Target, anaerobic nitrite reductase Glb1-2 from Lotus japonicus: MAENTTTIAFTEEQEALVVKSWNAMKKDSAELSFKFFSKILEIAPPAKQLFSFLRDSEVPLDQNPKLKPHAMSVFLMTCESAAQLRKEGKVTVRESNLKKLGATHFKKGVIPEHFEVTKQALLDTIKEAVPELWSLELKDAWAIAHDQLASAIIAEMKPES

Starting nanobody: QVQLVESGGGLVQSGDSLRLSCTASGRISDFDLMGWYRQAPGKRRELVADIYDDGETVYADSVKGRFTISRDNTKDTVYLQMNSLKPEDTAVYYCNAFDAFGADDYWGKGTQVTVSS

Backbone model:
């Protein structure tokens, strides 16, 4: 049967590419998560204002004790979600975490268009991290995975209570 | 939403020791980072010490070797042992809990430490 409702569904080949590249990057997660977050701020400097620990701080990014754990949490969630995406063809992040993420982004004034910034930052990070694995196919696989996570978060972008 | 309550501040003389405590209304193991910050009159709030959930610590240069941060997850309490206090350590000391997932800071109301010469 032709299953054409979401032709961008994550294929077995795309899963293999994401899993292979994530496994190659995983040991460097601390460095890569910092690069990822730094690229977000390079692409969209006003995003700094969304984070109290950046807004109120004069320390360099690489010396901010809250940046690293936050960047790591976001990067790991994104990459682990991508690596598990094919299991159900959907995001596997817990519903309660998605609701918290959605509410937080809504409260901070994030709009859906901002996730294009995180997508570009992610793709640039992966390209630099594993250039030997980089291809149009790898780029497309990660973009799909990112967009499905972003869509799940966007669906929860509403006031708490 | 967690509430943080500091205690142990006071007036002491140069060279004395104090131990600050910060008790959370919820589990401190739910936070990636717990810490102590301080703010002297006319100055910005600055980091004193942080402790990660894995036990790794970070200290401001001005307090290294004199201050020790620790945590007790069974009591949901974070401590700051302050030895060899100096007048320059005079400030309001604030407890901080950081949830890295949501990038959320939680702050106590602070406790005054005054070190006379």
């Amino acid at each position: 049967m032709a299953e054409n409702t979401t032709t961008i569904a994550f294929t077995e080949e795309q899963e293999a590419l994401v899993v292979k590249s994530w496994n190659a990057m995983k040991k460097d997660s601390a460095e890569l998560s910092f690069k990822f977050f730094s690229k977000i701020l390079e692409i969209a400097p006003p995003a700094k204002q969304l984070f109290s620990f950046l807004r109120d701080s004069e320390v360099p990014l690489d010396q901010n004790p809250k940046l690293k754990p936050h960047a790591m949490s976001v990067f790991l969630m994104t990459c682990e979600s991508a690596a598990q995406l094919r299991k159900e063809g959907k995001v596997t992040v817990r519903e309660s975490n998605l609701k918290k993420l959605g509410a937080t982004h809504f409260k901070k004034g994030v709009i859906p268009e901002h996730f294009e910034v995180t997508k570009q930052a992610l793709l640039d990070t992966i390209k630099e991290a594993v250039p030997e694995l980089w291809s149009l196919e790898l780029k497309d696989a990660w973009a799909i995975a990112h967009d499905q996570l972003a869509s799940a978060i966007i669906a929860e972008m509403k006031p708490e209570s | 939403q967690v509430q943080l309550v500091e205690s142990g501040g006071g007036l002491v003389q140069s060279g004395d020791s104090l131990r600050l405590s910060c008790t959370a209304s919820g589990r401190i193991s739910d936070f990636d980072l717990m810490g102590w910050y301080r703010q002297a009159p006319g100055k910005r709030r600055e980091l004193v010490a942080d402790i990660y959930d894995d036990g790794e610590t970070v200290y401001a240069d001005s307090v290294k070797g004199r201050f020790t941060i620790s945590r007790d997850n069974t009591k949901d309490t974070v401590y700051l042992q302050m030895n060899s206090l100096k007048p320059e350590d005079t400030a309001v000391y604030y407890c901080n809990a950081f949830d890295a997932f949501g990038a959320d800071d939680y702050w106590g109301k602070g406790t005054q430490v005054t070190v006379s010469s």

The site was mostly helical. It combined nonpolar target residues (F51, F53, P65, P69, M77, L101) with H70, H105 and the lysines K66, K100, K107 and K108, and the binder approached mainly through CDR3. All structures and binding outcomes here were computed, not measured. Each candidate was built on and compared with the reference, the best design up to that point, and its mutations carried forward only if it became the new reference.

## Candidate 1

F31L and E56D changed binder residues without steady contacts, while G102P replaced a glycine that grazed target K100, T104 and K108. Under this variant, interaction was predicted to be disfavoured. No reliable pose emerged. Proline may have restricted the CDR3 backbone, but the sparse original contacts did not explain the result.

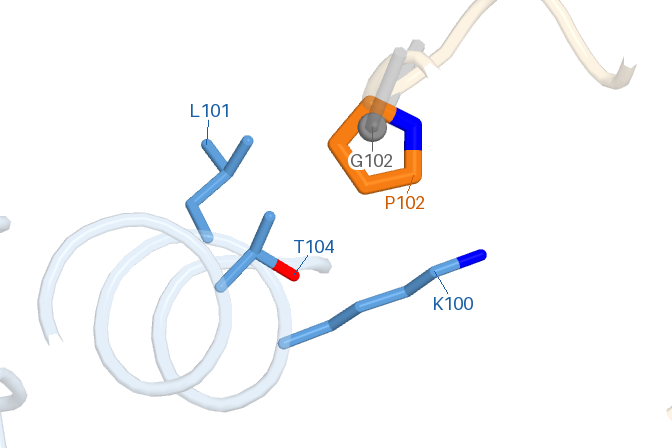
G102P, with the old residue in gray, the new in orange, and target K100, L101 and T104 in blue. Here and below, any dashes link polar atoms that lie close in one sampled model; the text counts only contacts that most of the models share.

## Candidate 2

Y52W replaced a CDR2 tyrosine that hydrogen-bonded to the target's P65 backbone and touched P69. F98D replaced a CDR3 ring lying against target F53, K66, P69 and H70. The pair was evaluated for binding, and the prediction was unfavourable. The binder could not be placed reliably, perhaps because burying a carboxylate in place of a ring is costly.

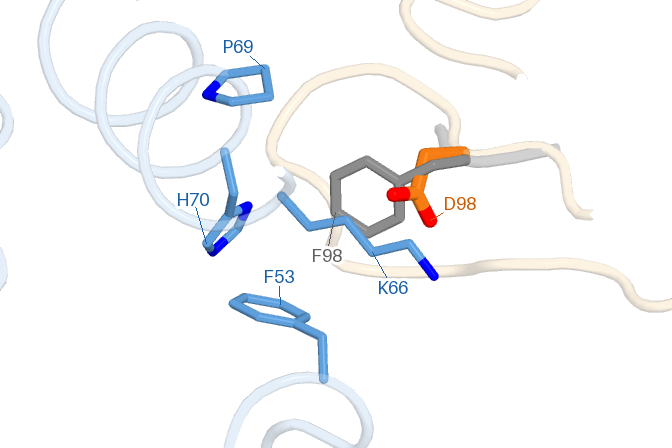
F98D, laid onto the reference pose, with target F53, K66, P69 and H70.

## Candidate 3

D99S and D105F replaced CDR3 aspartates that formed salt bridges with target K100 and K66, respectively. The latter also hydrogen-bonded to target S52. These mutations were expected to weaken the complex. The pose was uncertain, and lost charge pairing with the lysines was a plausible cause.

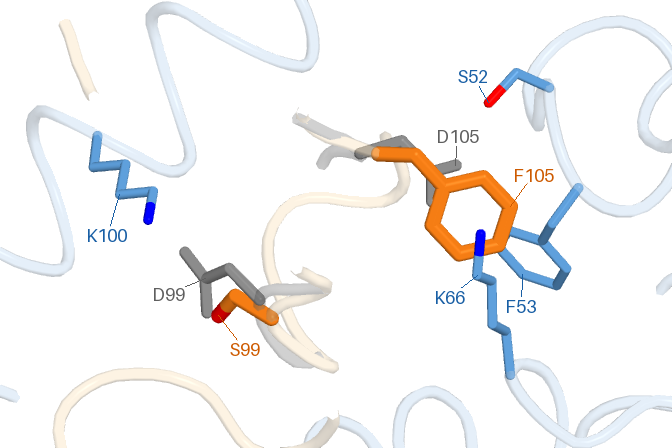
D105F and D99S, laid onto the reference pose, with target S52, F53, K66 and K100.

## Candidate 4

D32F, F101Q and G102Y came together. Binder F101 had rested against target M77, N97, K100 and L101, while the other two hardly reached the target. Following these mutations, predicted binding was reduced. No dependable pose was found. Glutamine may have suited the nonpolar patch poorly, though the added rings could also have interfered.

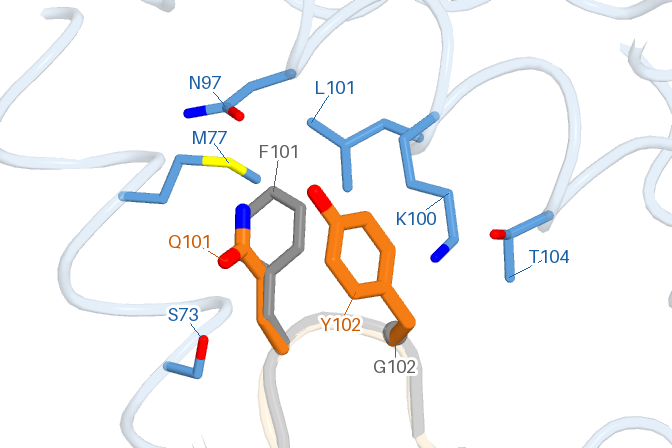
F101Q and G102Y with target M77, N97, K100, L101 and T104.

## Candidate 5

A100L, A103S and D104S all fell in CDR3. Binder A100 had contacted target P69 and H70, A103 had met target F51, F53 and H70, and D104 had brushed target K100. Under this variant, predicted binding was essentially unaffected.

The pose changed, however. The new leucine met target L101, T104, H105 and K108, binder S103 met target M77, and binder S104 had no steady partner. New packing may have offset what was lost.

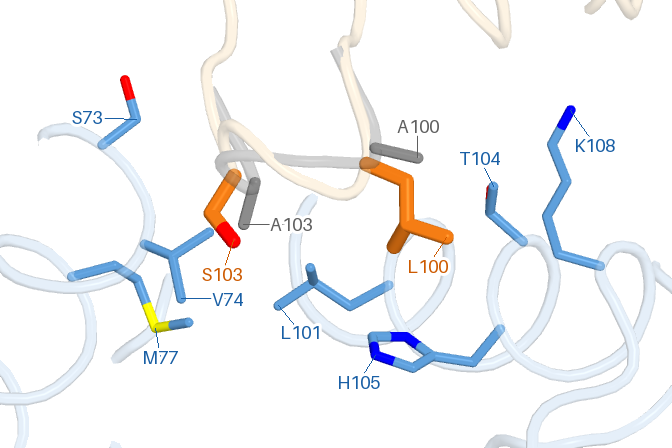
A100L and A103S, with the old binder laid onto the new pose, beside target M77, L101, T104, H105 and K108.

## Candidate 6

L33G, N96T and A100P altered a CDR1 leucine touching target P65 and K66, an asparagine hydrogen-bonded to K66, and an alanine whose backbone bonded to target H70. On evaluation, the binding prediction was strongly unfavourable. No pose was trustworthy. Glycine has no side chain to pack and proline no backbone NH to donate, so several supports may have failed together.

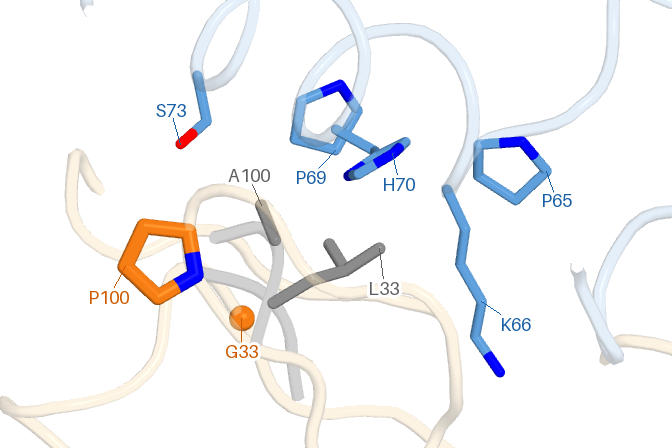
A100P and L33G, laid onto the reference pose, with target P65, K66, P69 and H70.

## Candidate 7

F98D, A100T and A103Q changed CDR3 residues that together covered target F51, F53, K66, P69 and H70. The combination was expected to weaken the complex. Placement was unreliable. Both candidates containing F98D had now fallen behind, suggesting that this surface resisted an acid there, although the mutation was never tested alone.

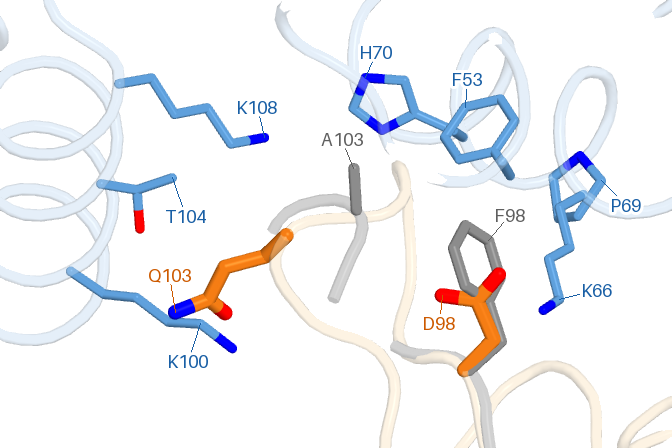
A103Q and F98D, laid onto the reference pose, with target F53, K66, P69, H70 and T104.

## Candidate 8

F98Y added a hydroxyl to the ring beside target K66, G102L replaced the glycine skimming target K100, T104 and K108, and A103W replaced the alanine against target F51, F53 and H70. Following these mutations, predicted binding was greatly enhanced, and this became the reference.

Binder Y98 hydrogen-bonded to the target's K66 backbone, and L102 lay against target K100, L101 and T104. The tryptophan contacted target F51, H70, T104, H105 and K108, hydrogen-bonded to the target's L50 backbone, and bonded to K108 through its own backbone. The larger side chains probably filled unused space while adding polar anchors, though none could be credited alone. Elsewhere, binder Y37 gained a hydrogen bond to target K66 and binder D104 a salt bridge to target K107, while binder D99 lost its bridge to target K100.

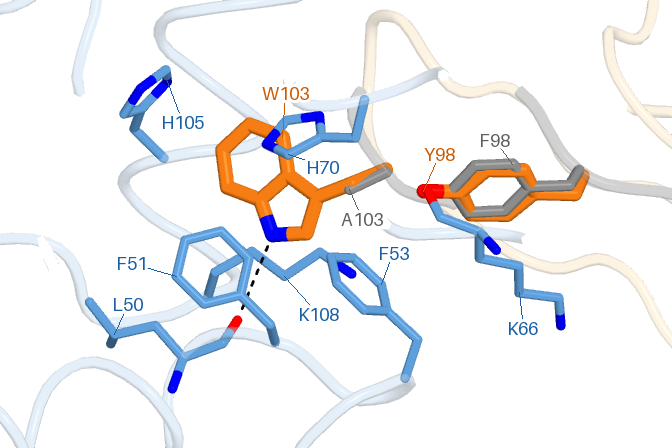
A103W and F98Y with target L50, F51, F53, K66, H70, H105 and K108.

## Candidate 9

Y98F removed the hydroxyl from the tyrosine bonded to the target's K66 backbone, and F101Y added one to the ring against target M77, N97 and L101. Under this variant, the modelled interaction was about as favourable as before. Binder F98 lost the hydrogen bond but touched target H70, while Y101 met target M77, R94 and L101. Either ring seemed acceptable at both positions, unless opposing effects cancelled.

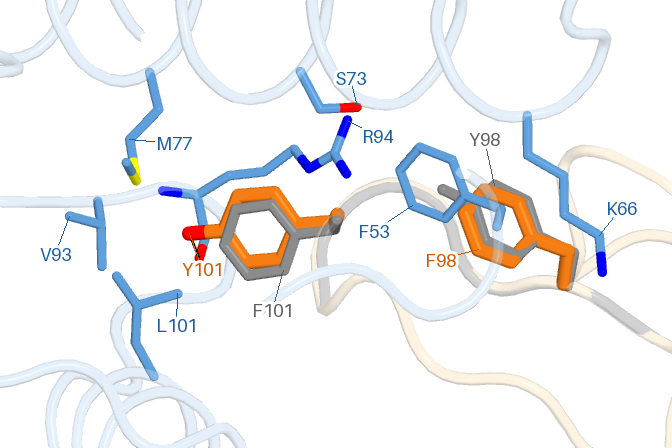
F101Y and Y98F with target F53, K66, M77, R94 and L101.

## Candidate 10

A100Q, W103K and D105K replaced the alanine on target P69, the tryptophan among target F51, H70 and H105, and the aspartate paired with target K66. The set was evaluated, and the computed effect on binding was highly unfavourable. No credible pose remained. Likely causes were lost aromatic packing and repulsion between the new lysines and the target's own.

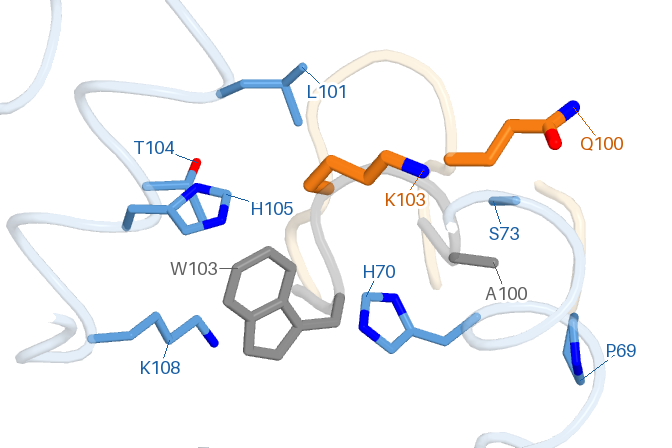
W103K and A100Q, laid onto the reference pose, with target P69, H70, H105 and K108.

## Candidate 11

N96D changed the asparagine hydrogen-bonded to target K66, and F101L the ring against target M77, N97 and L101. The pair was expected to strengthen the complex and became part of the new reference.

Binder D96 formed a salt bridge with target K66, and the new leucine nestled against target S73, V74, M77 and L101, although binder Y98 lost contact with target F53. Better charge pairing, a closer aliphatic fit, or both could have explained the gain.

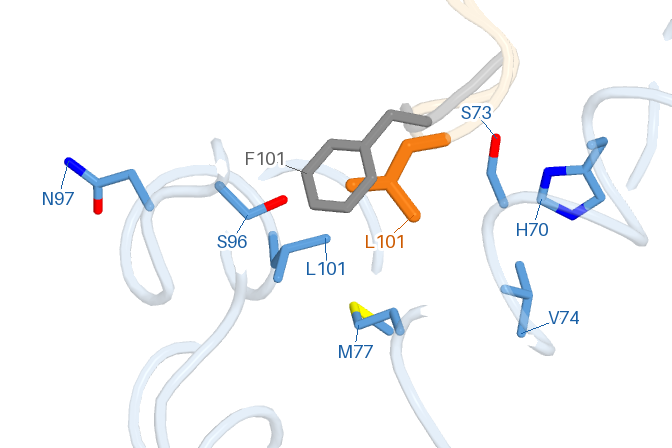
F101L with target S73, V74, M77, N97 and L101.

## Candidate 12

M34V and G55D changed binder residues with no lasting target contact, and D104E lengthened the acid paired with target K107 and K108. Following these mutations, predicted binding was largely unaltered. Binder V34 and D55 still lacked partners and E104 kept the salt bridges, probably preserving what mattered, although binder D50 lost touch with target P65.

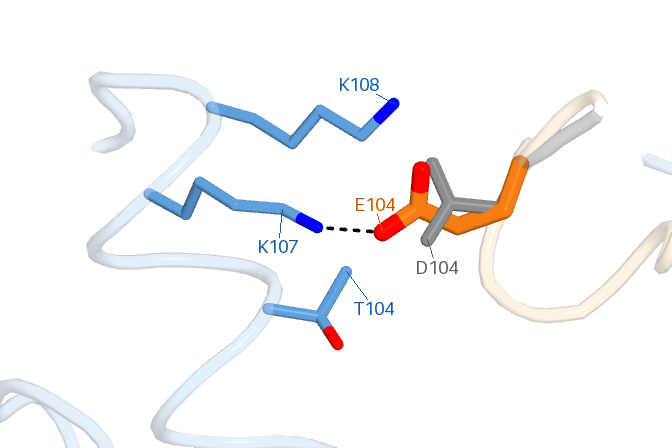
D104E with target T104, K107 and K108.

## Candidate 13

Y52F, L102D and D105Q altered the tyrosine bonded to the target's P65 backbone, the leucine on target K100, L101 and T104, and an aspartate paired with target K66. Under this variant, interaction was predicted to be strongly disfavoured.

Binder F52 touched target K68 and P69 without the hydrogen bond. Binder D102 bridged to target K100 but left L101 and T104, and binder Q105 merely touched target K66. New salt bridges, including one from binder D50 to K66, apparently could not repay the lost packing and anchors.

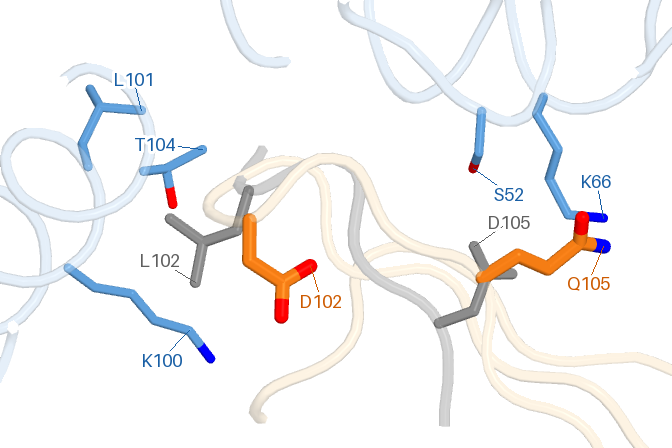
L102D and D105Q with target S52, K66, K100, L101 and T104.

## Candidate 14

L33I, D96L and Y98I changed binder residues that held target K66 through packing, a salt bridge and a hydrogen bond to its backbone, respectively. They were expected to weaken the complex severely. The binder had no well-defined placement, possibly because aliphatic side chains could not replace the lysine's polar partners.

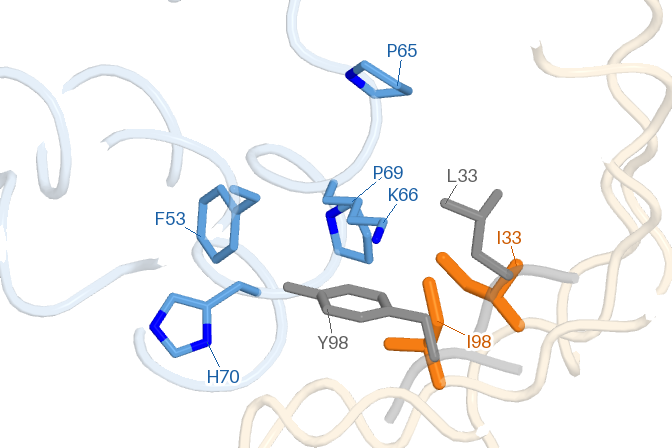
Y98I and L33I with target F53, P65, K66, P69 and H70.

## Candidate 15

L33F and Y52H changed the binder residues covering target P65, K66 and P69, and D104E the acid facing target K107 and K108. Following these mutations, modelled binding was sharply reduced.

Binder F33 shifted to target P69, H52 had no stable contact, and E104 bridged to target K107 while only touching K108. Since candidate 12 had tolerated D104E, disruption around target P65 was the likelier cause.

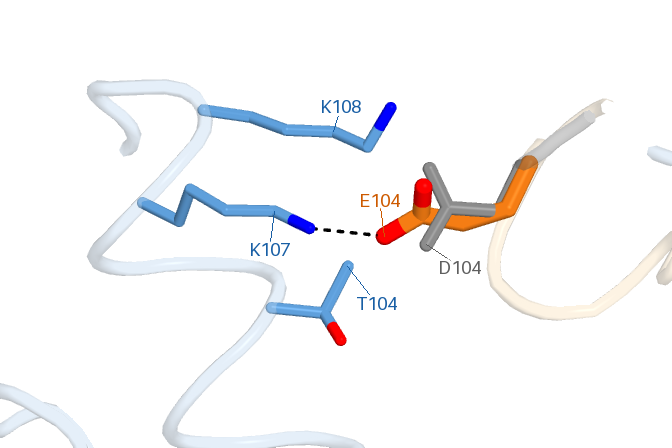
D104E beside target T104, K107 and K108.

## Candidate 16

D50I replaced a CDR2 aspartate resting on target P65. It came with G55D, at a position without steady contacts, and D104E, facing target K107 and K108. Under this variant, interaction was predicted to be favoured, and it became the reference.

Binder I50 lay against target P65, which binder L33 no longer touched, while E104 kept the salt bridges and added packing on target K108. The other two mutations had appeared in neutral candidate 12, which pointed to D50I without strictly isolating it. Isoleucine plausibly suited the nonpolar proline ring better than a carboxylate did.

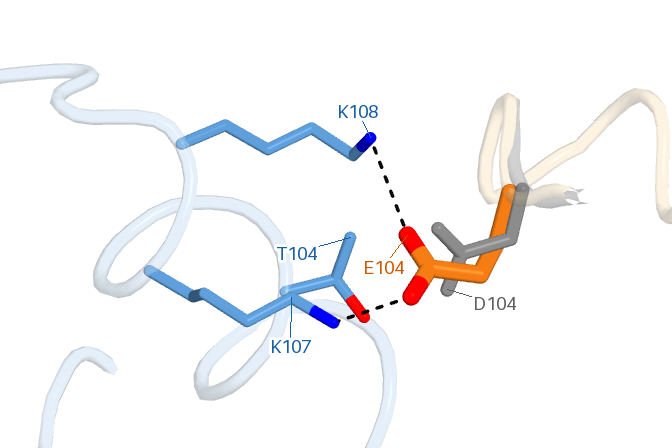
D104E shown with target T104, K107 and K108.

## What the predictions favoured

Candidate 16 was the best overall, with a confidently modelled interface and predicted binding far better than at the start. It carried D50I, G55D, N96D, F98Y, F101L, G102L, A103W and D104E.

Final nanobody: QVQLVESGGGLVQSGDSLRLSCTASGRISDFDLMGWYRQAPGKRRELVAIIYDDDETVYADSVKGRFTISRDNTKDTVYLQMNSLKPEDTAVYYCDAYDALLWEDYWGKGTQVTVSS

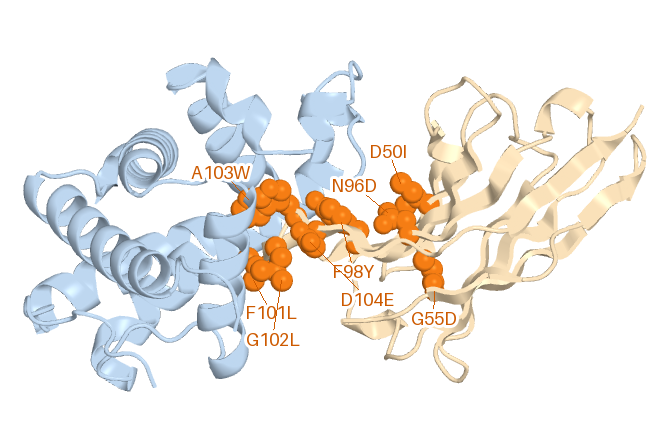
The final complex, with the target pale blue, the binder pale orange, and side chains that differ from the start as orange spheres.

The predictions favoured a hydrophobic CDR3 centre flanked by acids. On the binder, that meant an aromatic ring at 98, alanine at 100, leucine or a ring at 101 against target M77, leucine at 102, and tryptophan at 103 among target F51, F53, H70 and H105. Binder aspartates at 96 and 105 paired with target K66, supported by binder L33 and Y37, and either acid at binder position 104 served target K107 and K108. Around target P65, the preferred binder residues were isoleucine at 50 and a hydrogen-bonding tyrosine at 52.

The predictions argued against putting charge at binder positions 98, 102 or 103, removing the acids around target K66, replacing binder L33 or Y52, and placing proline at binder positions 100 or 102. Every candidate combined mutations, so these preferences for single positions remained inferences.